Antibody Fv variants against a CoA binding domain protein from Bacillota

Target sequence: MTIQQALDQKVWAVIGATDKTEKFGYKIYKCLKDHGYEVYPVNPNVAEVDGDKCYSSLSALPVVPAVVDFVVPESAGLAALDECKELGISTVWLQPGADKPSVVEKAHALNLHVIQDCVLVQLP

Starting Fv: VH: QVQLVQSGAEVKKPGASVKVSCKAFGYGFERQIFHWVRQAPGQGLEWVGWIAPNPSVTKYAQKFQGRVTMTRDTSISTAYMELSRLRSDDTAVYYCARKEAPKPGRLTIVWGQGTMVTVSS VL: DIQMTQSPSSVSASVGDRVTIACRASQDISNELNWYQQRPGKAPQLLIYAASKLASGVPSRFSGSGSGTDFTLTINSLQPEDFATYYCQQGYSAKWTFGGGTKLEIK

Structure prediction before any mutation:
Amino acid sequence: MTIQQALDQKVWAVIGATDKTEKFGYKIYKCLKDHGYEVYPVNPNVAEVDGDKCYSSLSALPVVPAVVDFVVPESAGLAALDECKELGISTVWLQPGADKPSVVEKAHALNLHVIQDCVLVQLP
Amino acid sequence: QVQLVQSGAEVKKPGASVKVSCKAFGYGFERQIFHWVRQAPGQGLEWVGWIAPNPSVTKYAQKFQGRVTMTRDTSISTAYMELSRLRSDDTAVYYCARKEAPKPGRLTIVWGQGTMVTVSS
Amino acid sequence: DIQMTQSPSSVSASVGDRVTIACRASQDISNELNWYQQRPGKAPQLLIYAASKLASGVPSRFSGSGSGTDFTLTINSLQPEDFATYYCQQGYSAKWTFGGGTKLEIK
């Protein structure tokens, strides 16, 4: 799956979305939302992001996203990959800093489509 | 408004199979997970499994593994649950259910009316 | 599996009373806890989601609280229509699990 094929997908989730407007998790969530994507924020420590209900896990979402954007530390990323596999989510988008070698290797071992890029660069 | 309408009550003998349907009216069928939950007479709620949209991934509770099959037909907006090798302790009302997000920040869960399956000799 | 322990299993109360129902998860589920009301012969209906948010059309006498592992449903000033069975349910994992239920009976 190419970067453009992923950007053509309507339904996204952002793992690591946050209500702290200075953090990349907020900026990436807001960017996708402002570009018309159906995007869901996921963070077990946050109740709302930009006025929207934030879900504590991918399993808590009301839909199955086509693309999951990762804005989390290594350990959280590794756990989220298992959840992607369990839910049949096939495409993961690893933001800079969330793309540690261990995370990339595990995503490939699970036969997930892996994109290593920044949504803020692709959607100005 | 989403509404889930299930097929009618079934009476089966031990060893038979039953296939329960759940037709969705409204929007969003193609993006939603359908859950199946059962309730034996006088008992609590028990999760049976779920089916995701495309790809149609399924997950079943361990006690039903090997006896249950969940499918979906997007062309008629219908989810199915088939339970085989029925036993008397499979007698229950079987519900389909699905999460909805009617607007950002809101959640609801829509339940079908239930299908009574009676397994008796 | 995430086990949900609900107490009490039944409670007898009068119209106008305040009732609390407890639910405990076997692990941290953040706020992904739902409460349902089920009347005899009917499907469950969502009362509370995300531990404390009222579902659409639910009267304000219902409230939920808690996070992590310990959750409470409170019904203030019971009405005749509130005599039903109540279930908690975690939506944190892909596998839903339910509490054992609390039957609320008229005294």

The site on this CoA binding domain protein consists mostly of loops between P44 and V64, along with helical residues S59, A60, E86 and L87 and strand residues V11, E38 and Y40. It mixes charged side chains, such as E38, E48 and K53, with nonpolar ones, such as P62, V64 and L87.

H: and L: mark the antibody's heavy and light chains, and unprefixed residues belong to the target. Numbering runs sequentially along each chain. All structures and effects described here come from computation, and none has been checked by experiment. Each variant is built on and compared with the current lead, initially the starting Fv.

1. L:Y92→F removes the hydroxyl from a CDR-L3 tyrosine that rests against S56 and hydrogen bonds to S57 through its backbone. Predicted affinity, with the current lead as reference, is about maintained. Phenylalanine keeps the backbone bond but not the S56 packing, which suggests that the hydroxyl contributes little. The replacement is not carried forward.

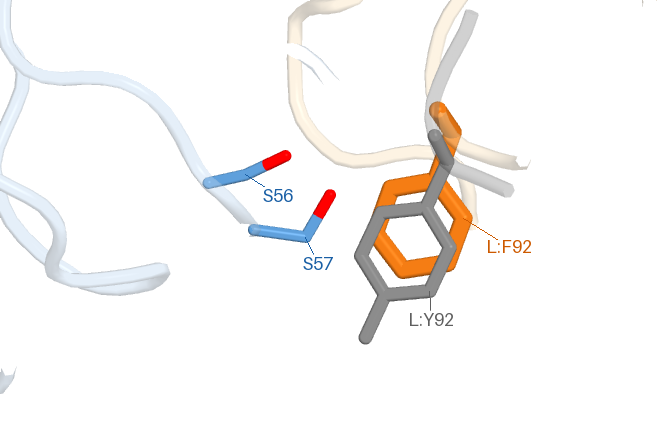
L:Y92→F beside target S56 and S57, with the old side chain gray, the new one orange and target residues blue. Dashes in these pictures mark polar contacts in a single prediction; some don't hold up in repeat predictions, and the text doesn't count them.

2. L:E32→L and L:Y92→L come together. In CDR-L1, L:E32 forms a salt bridge with K53, hydrogen bonds to the side chain and backbone of S56, and lies against S56 and A60; L:Y92 contacts S56 and S57. The predicted effect is strongly unfavorable for binding, and the lead stays. The variant cannot be placed reliably on the target. Leucine can supply none of the glutamate's polar bonds, a likely cost, although either replacement could contribute.

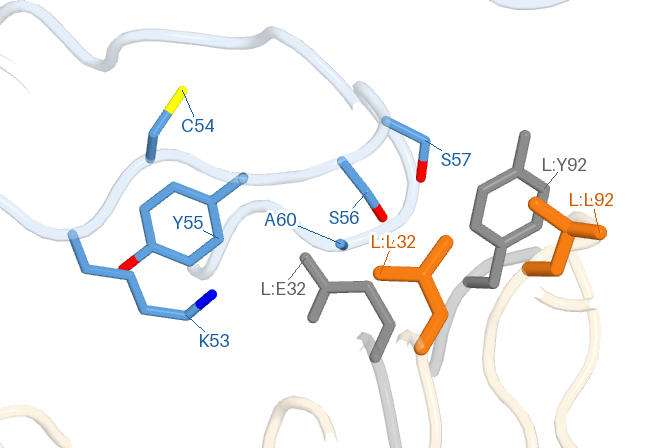
L:E32→L and L:Y92→L, superimposed on the lead's pose near target K53, S56, S57 and A60.

3. H:R31→K exchanges the CDR-H1 arginine that pairs with E38 for another basic residue. The change is predicted to be roughly neutral for binding and is not kept. Lysine preserves the salt bridge, touches V63 and makes a backbone-to-backbone hydrogen bond with V64. Either positive side chain appears to satisfy E38.

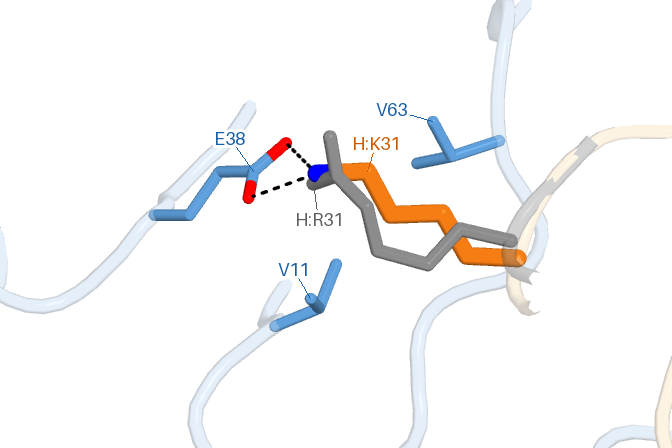
H:R31→K with target V11, E38 and V63.

4. H:R31→Y replaces the partner of E38, while L:Y49→R replaces a framework tyrosine lying against K53. Modelled affinity decreases sharply relative to the current lead, so neither is adopted. No dependable complex emerges. Losing the E38 salt bridge and bringing a positive charge close to K53 are both plausible causes, and this pair cannot separate them.

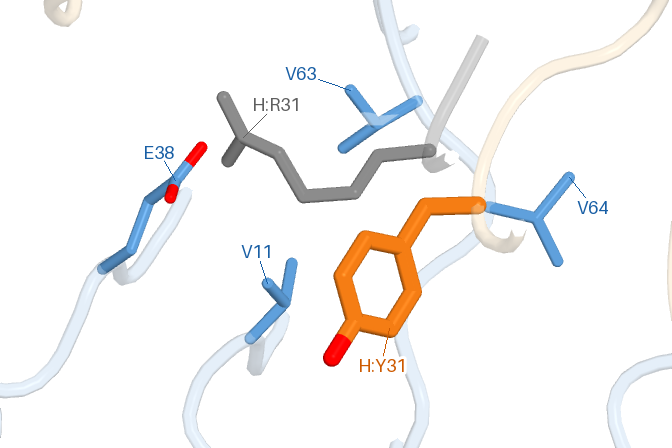
H:R31→Y with target V11, E38, V63 and V64.

5. H:R31→F is combined with L:G91→S. The arginine pairs with E38, and the CDR-L3 glycine only grazes S59 and A60. The computed effect on binding is highly unfavorable, leaving the lead unchanged. The new contacts are uncertain. Phenylalanine offers E38 no countercharge, and serine may crowd the space around the former glycine, but their shares of the loss are unknown.

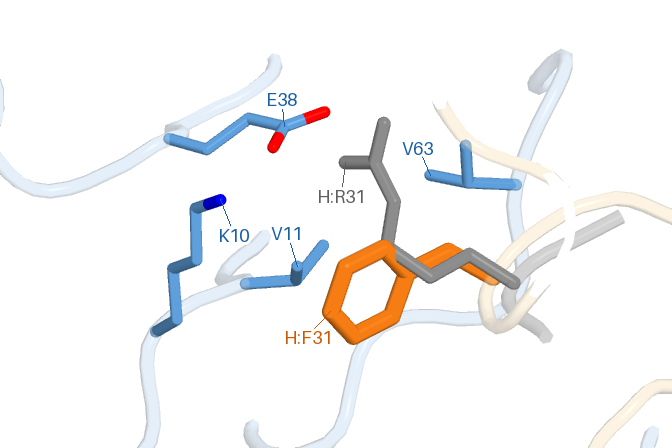
H:R31→F with target K10, V11, E38 and V63.

6. L:I29→Q alters a CDR-L1 residue with no consistent target contact, and L:Y49→T alters the ring against K53. Together the changes are expected to hurt binding, and both are dropped. The modelling does not settle on a binding mode. Threonine may be too short to cover the lysine's aliphatic stem, or glutamine may disturb the loop's internal packing.

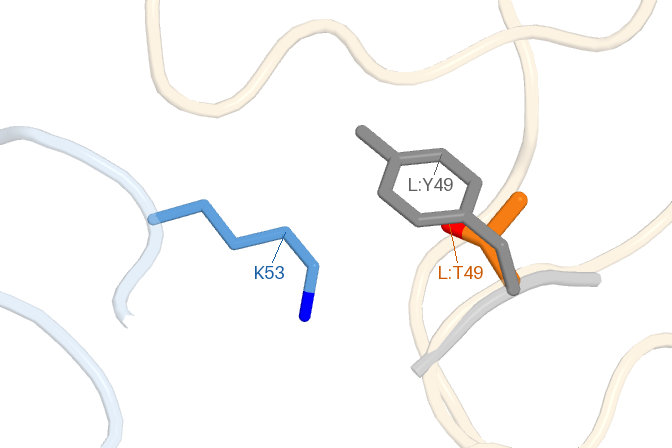
L:Y49→T beside target K53.

7. H:R31→G, made alone, removes the side chain that reaches E38. Predicted affinity decreases, and the current lead keeps its arginine. There is no trustworthy structure to inspect. Since lysine is tolerated here, the lost positive charge is a likely explanation, though glycine could also loosen the loop.

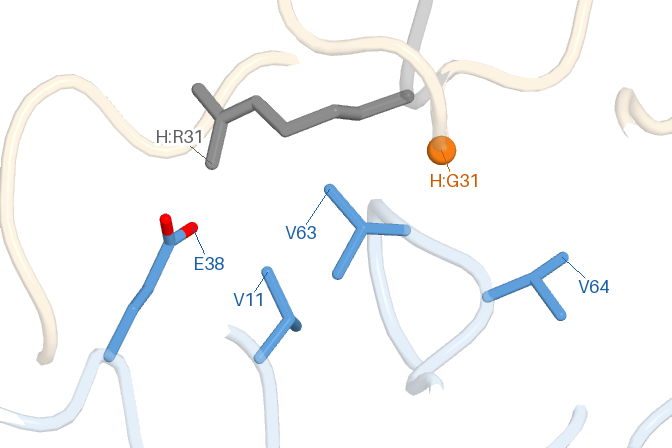
H:R31→G with target V11, E38, V63 and V64.

8. L:E32→Y puts an aromatic ring in place of the glutamate that engages K53, S56 and A60. The modelled effect is very unfavorable for binding, and the variant is set aside. Its position on the target is unresolved. This single replacement shows the sensitivity of L:E32, probably because a bulky neutral ring cannot reproduce a carboxylate's charge pairing and hydrogen bonds.

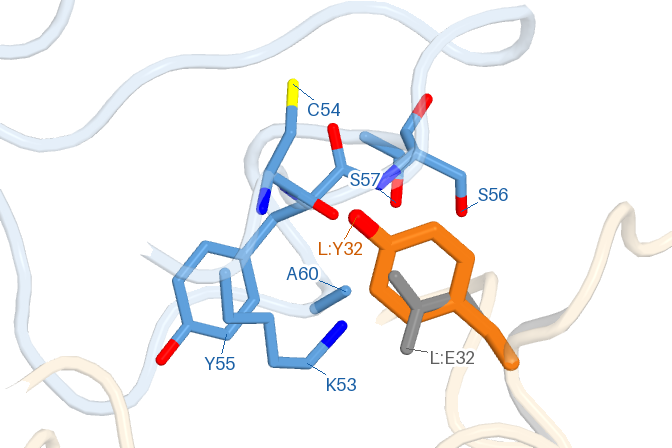
L:E32→Y, superimposed on the lead's pose near target K53, S56 and A60.

9. H:A52→F and H:A101→V enlarge two alanines. The first, in CDR-H2, brushes V64 and L87; the second, in CDR-H3, sits against P62. The changes hurt predicted binding severely and are not retained. No convincing bound arrangement is found. The new side chains match their nonpolar neighbors chemically, so lack of room at one or both positions is a reasonable guess.

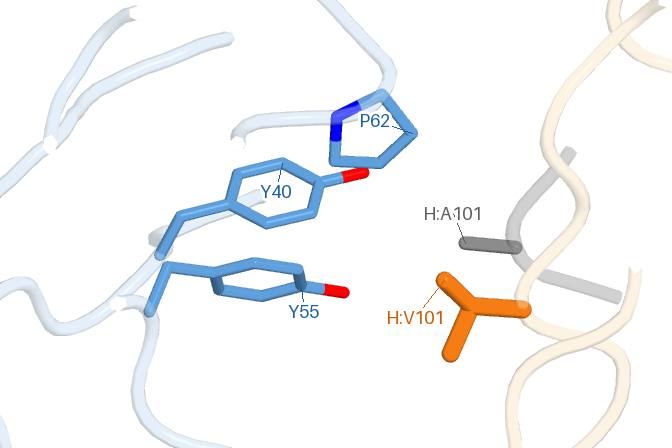
H:A101→V with target Y40, Y55 and P62.

10. L:S30→A replaces a CDR-L1 serine that hydrogen bonds to the P44 backbone, and L:A94→S replaces a CDR-L3 alanine in slight contact with S59 and L87. Computed affinity increases, and this variant becomes the current lead. L:A30 gives up the P44 bond and just grazes S56, while L:S94 gains a hydrogen bond to E86. A hydroxyl donating to that carboxylate may outweigh the lost bond, although neither replacement is tested alone.

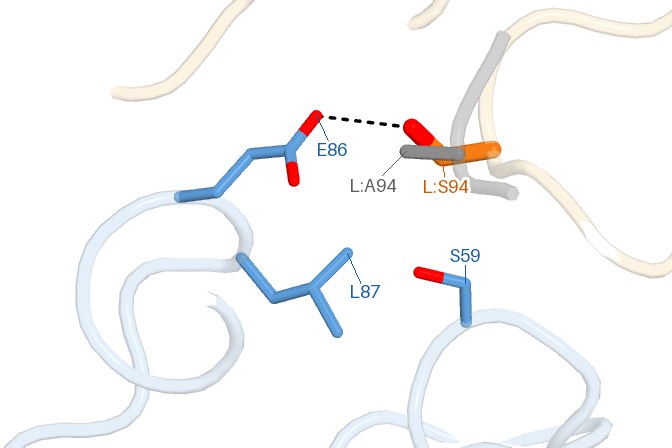
L:A94→S with target S59, E86 and L87.

11. L:N31→F changes a CDR-L1 asparagine that lightly touches K53 and S56, and L:S94→Y changes the serine bonded to E86. The predicted effect is favorable for binding, and both pass into the current lead. L:Y94 still hydrogen bonds to E86 and also lies against S59, E86 and L87. L:F31 skims the P44–A47 loop and S56. Tyrosine plausibly helps by adding packing surface while keeping a hydroxyl, but credit cannot be assigned to it alone. The heavy chain also adjusts: H:I33 meets P62 and V63, and H:K59 bonds to the E86 backbone. Meanwhile, the H:R31 backbone bond to V64 disappears, as do the contacts of H:P53 with V64 and H:V57 with G88.

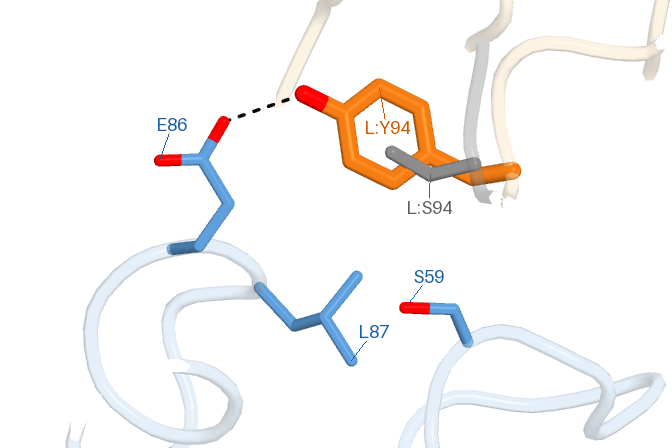
L:S94→Y with target S59, E86 and L87.

12. H:K103→N shortens and neutralizes a CDR-H3 residue that has no persistent contact with the target. The change is predicted to help binding and joins the current lead. Asparagine makes no lasting contact either, but neighboring H:P104 gains a backbone-to-backbone hydrogen bond with K53, while H:I33 loses touch with P62. Direct contacts do not explain the gain, which may reflect a better-seated loop.

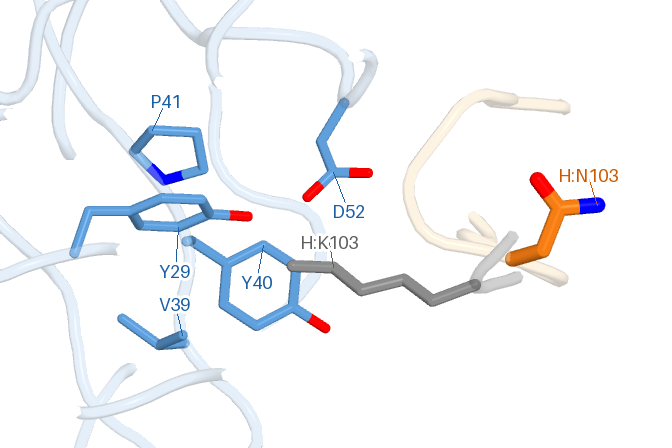
H:K103→N with target Y29, V39, Y40, P41 and D52.

13. L:K53→R replaces the CDR-L2 lysine that forms a salt bridge with E48. Expected affinity stays about level with the current lead, which keeps its lysine. Arginine retains the bridge, rests against E48 and hydrogen bonds to the A47 backbone. The extra contacts bring no clear benefit, suggesting that the shared positive charge is what counts.

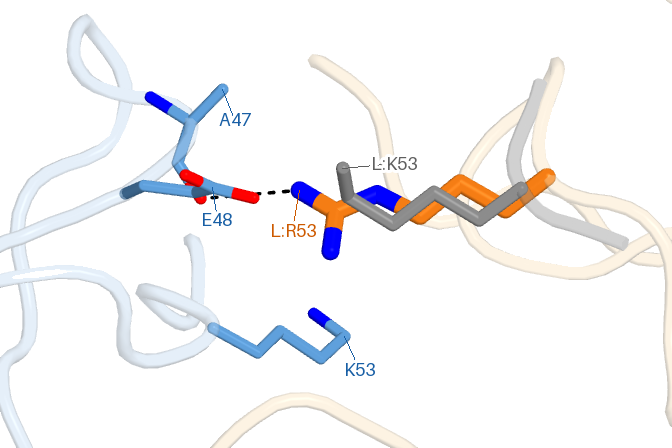
L:K53→R with target A47, E48 and K53.

14. H:K99→R and H:P104→R both fall in CDR-H3. H:K99 hydrogen bonds to the A60 backbone and lies against P62; H:P104 touches D52 and makes the backbone bond with K53. The computed effect is strongly unfavorable for binding, and the lead stands. H:R99 keeps the lysine's contacts, adding a bond to the L61 backbone and packing against A60. H:R104 loses the proline's contacts and only brushes E38. That points toward the proline replacement as the cause, though no variant isolates it.

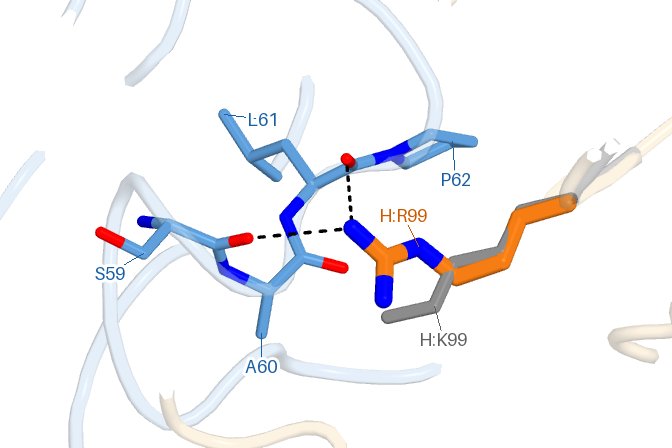
H:K99→R with target S59, A60, L61 and P62.

The best design overall is variant 12, which is predicted to bind far better than the starting Fv. It carries L:S30→A, L:N31→F, L:A94→Y and H:K103→N, and its interface is modelled with confidence.

Final Fv: VH: QVQLVQSGAEVKKPGASVKVSCKAFGYGFERQIFHWVRQAPGQGLEWVGWIAPNPSVTKYAQKFQGRVTMTRDTSISTAYMELSRLRSDDTAVYYCARKEAPNPGRLTIVWGQGTMVTVSS VL: DIQMTQSPSSVSASVGDRVTIACRASQDIAFELNWYQQRPGKAPQLLIYAASKLASGVPSRFSGSGSGTDFTLTINSLQPEDFATYYCQQGYSYKWTFGGGTKLEIK

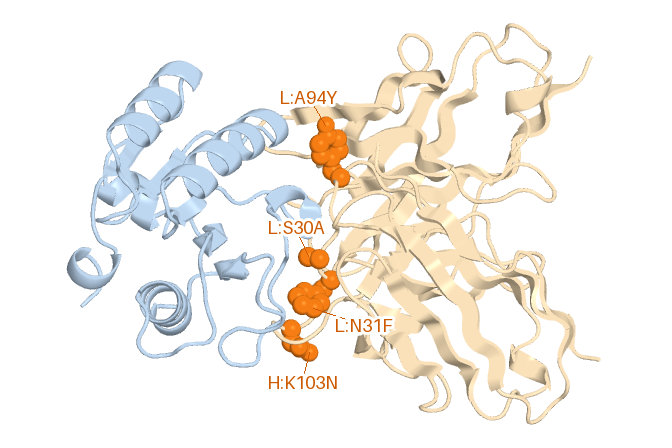
The whole final complex, with the target pale blue, the binder pale orange and the side chains that differ from the start as orange spheres.

The predictions favor a binder that matches this site's charges. The clearest preferences are glutamate at L:32, facing K53 and S56, and arginine or lysine at H:31, facing E38. Either basic residue also serves at L:53 opposite E48, and H:K59 pairs with E86 in the final model.

Around these charges, the favored design uses rings and nonpolar side chains. L:Y94 combines packing at S59 and L87 with a hydroxyl for E86, L:Y49 covers K53, and L:92 accepts tyrosine or phenylalanine beside S57. L:A30 rests on P44 in the final complex. H:W50 on L87, H:I33 on V63 and V64, and H:L107 on K53 and Y55 supply further packing, though these three are never varied. In CDR-H3, the predictions favor asparagine over lysine at H:103, with H:K99 and H:P104 holding the target backbone.

They argue against a hydrophobic or aromatic residue at L:32 and an uncharged one at H:31. On the weaker evidence of paired replacements, they also discourage giving up L:Y49 or H:P104, and enlarging H:A52 and H:A101 together.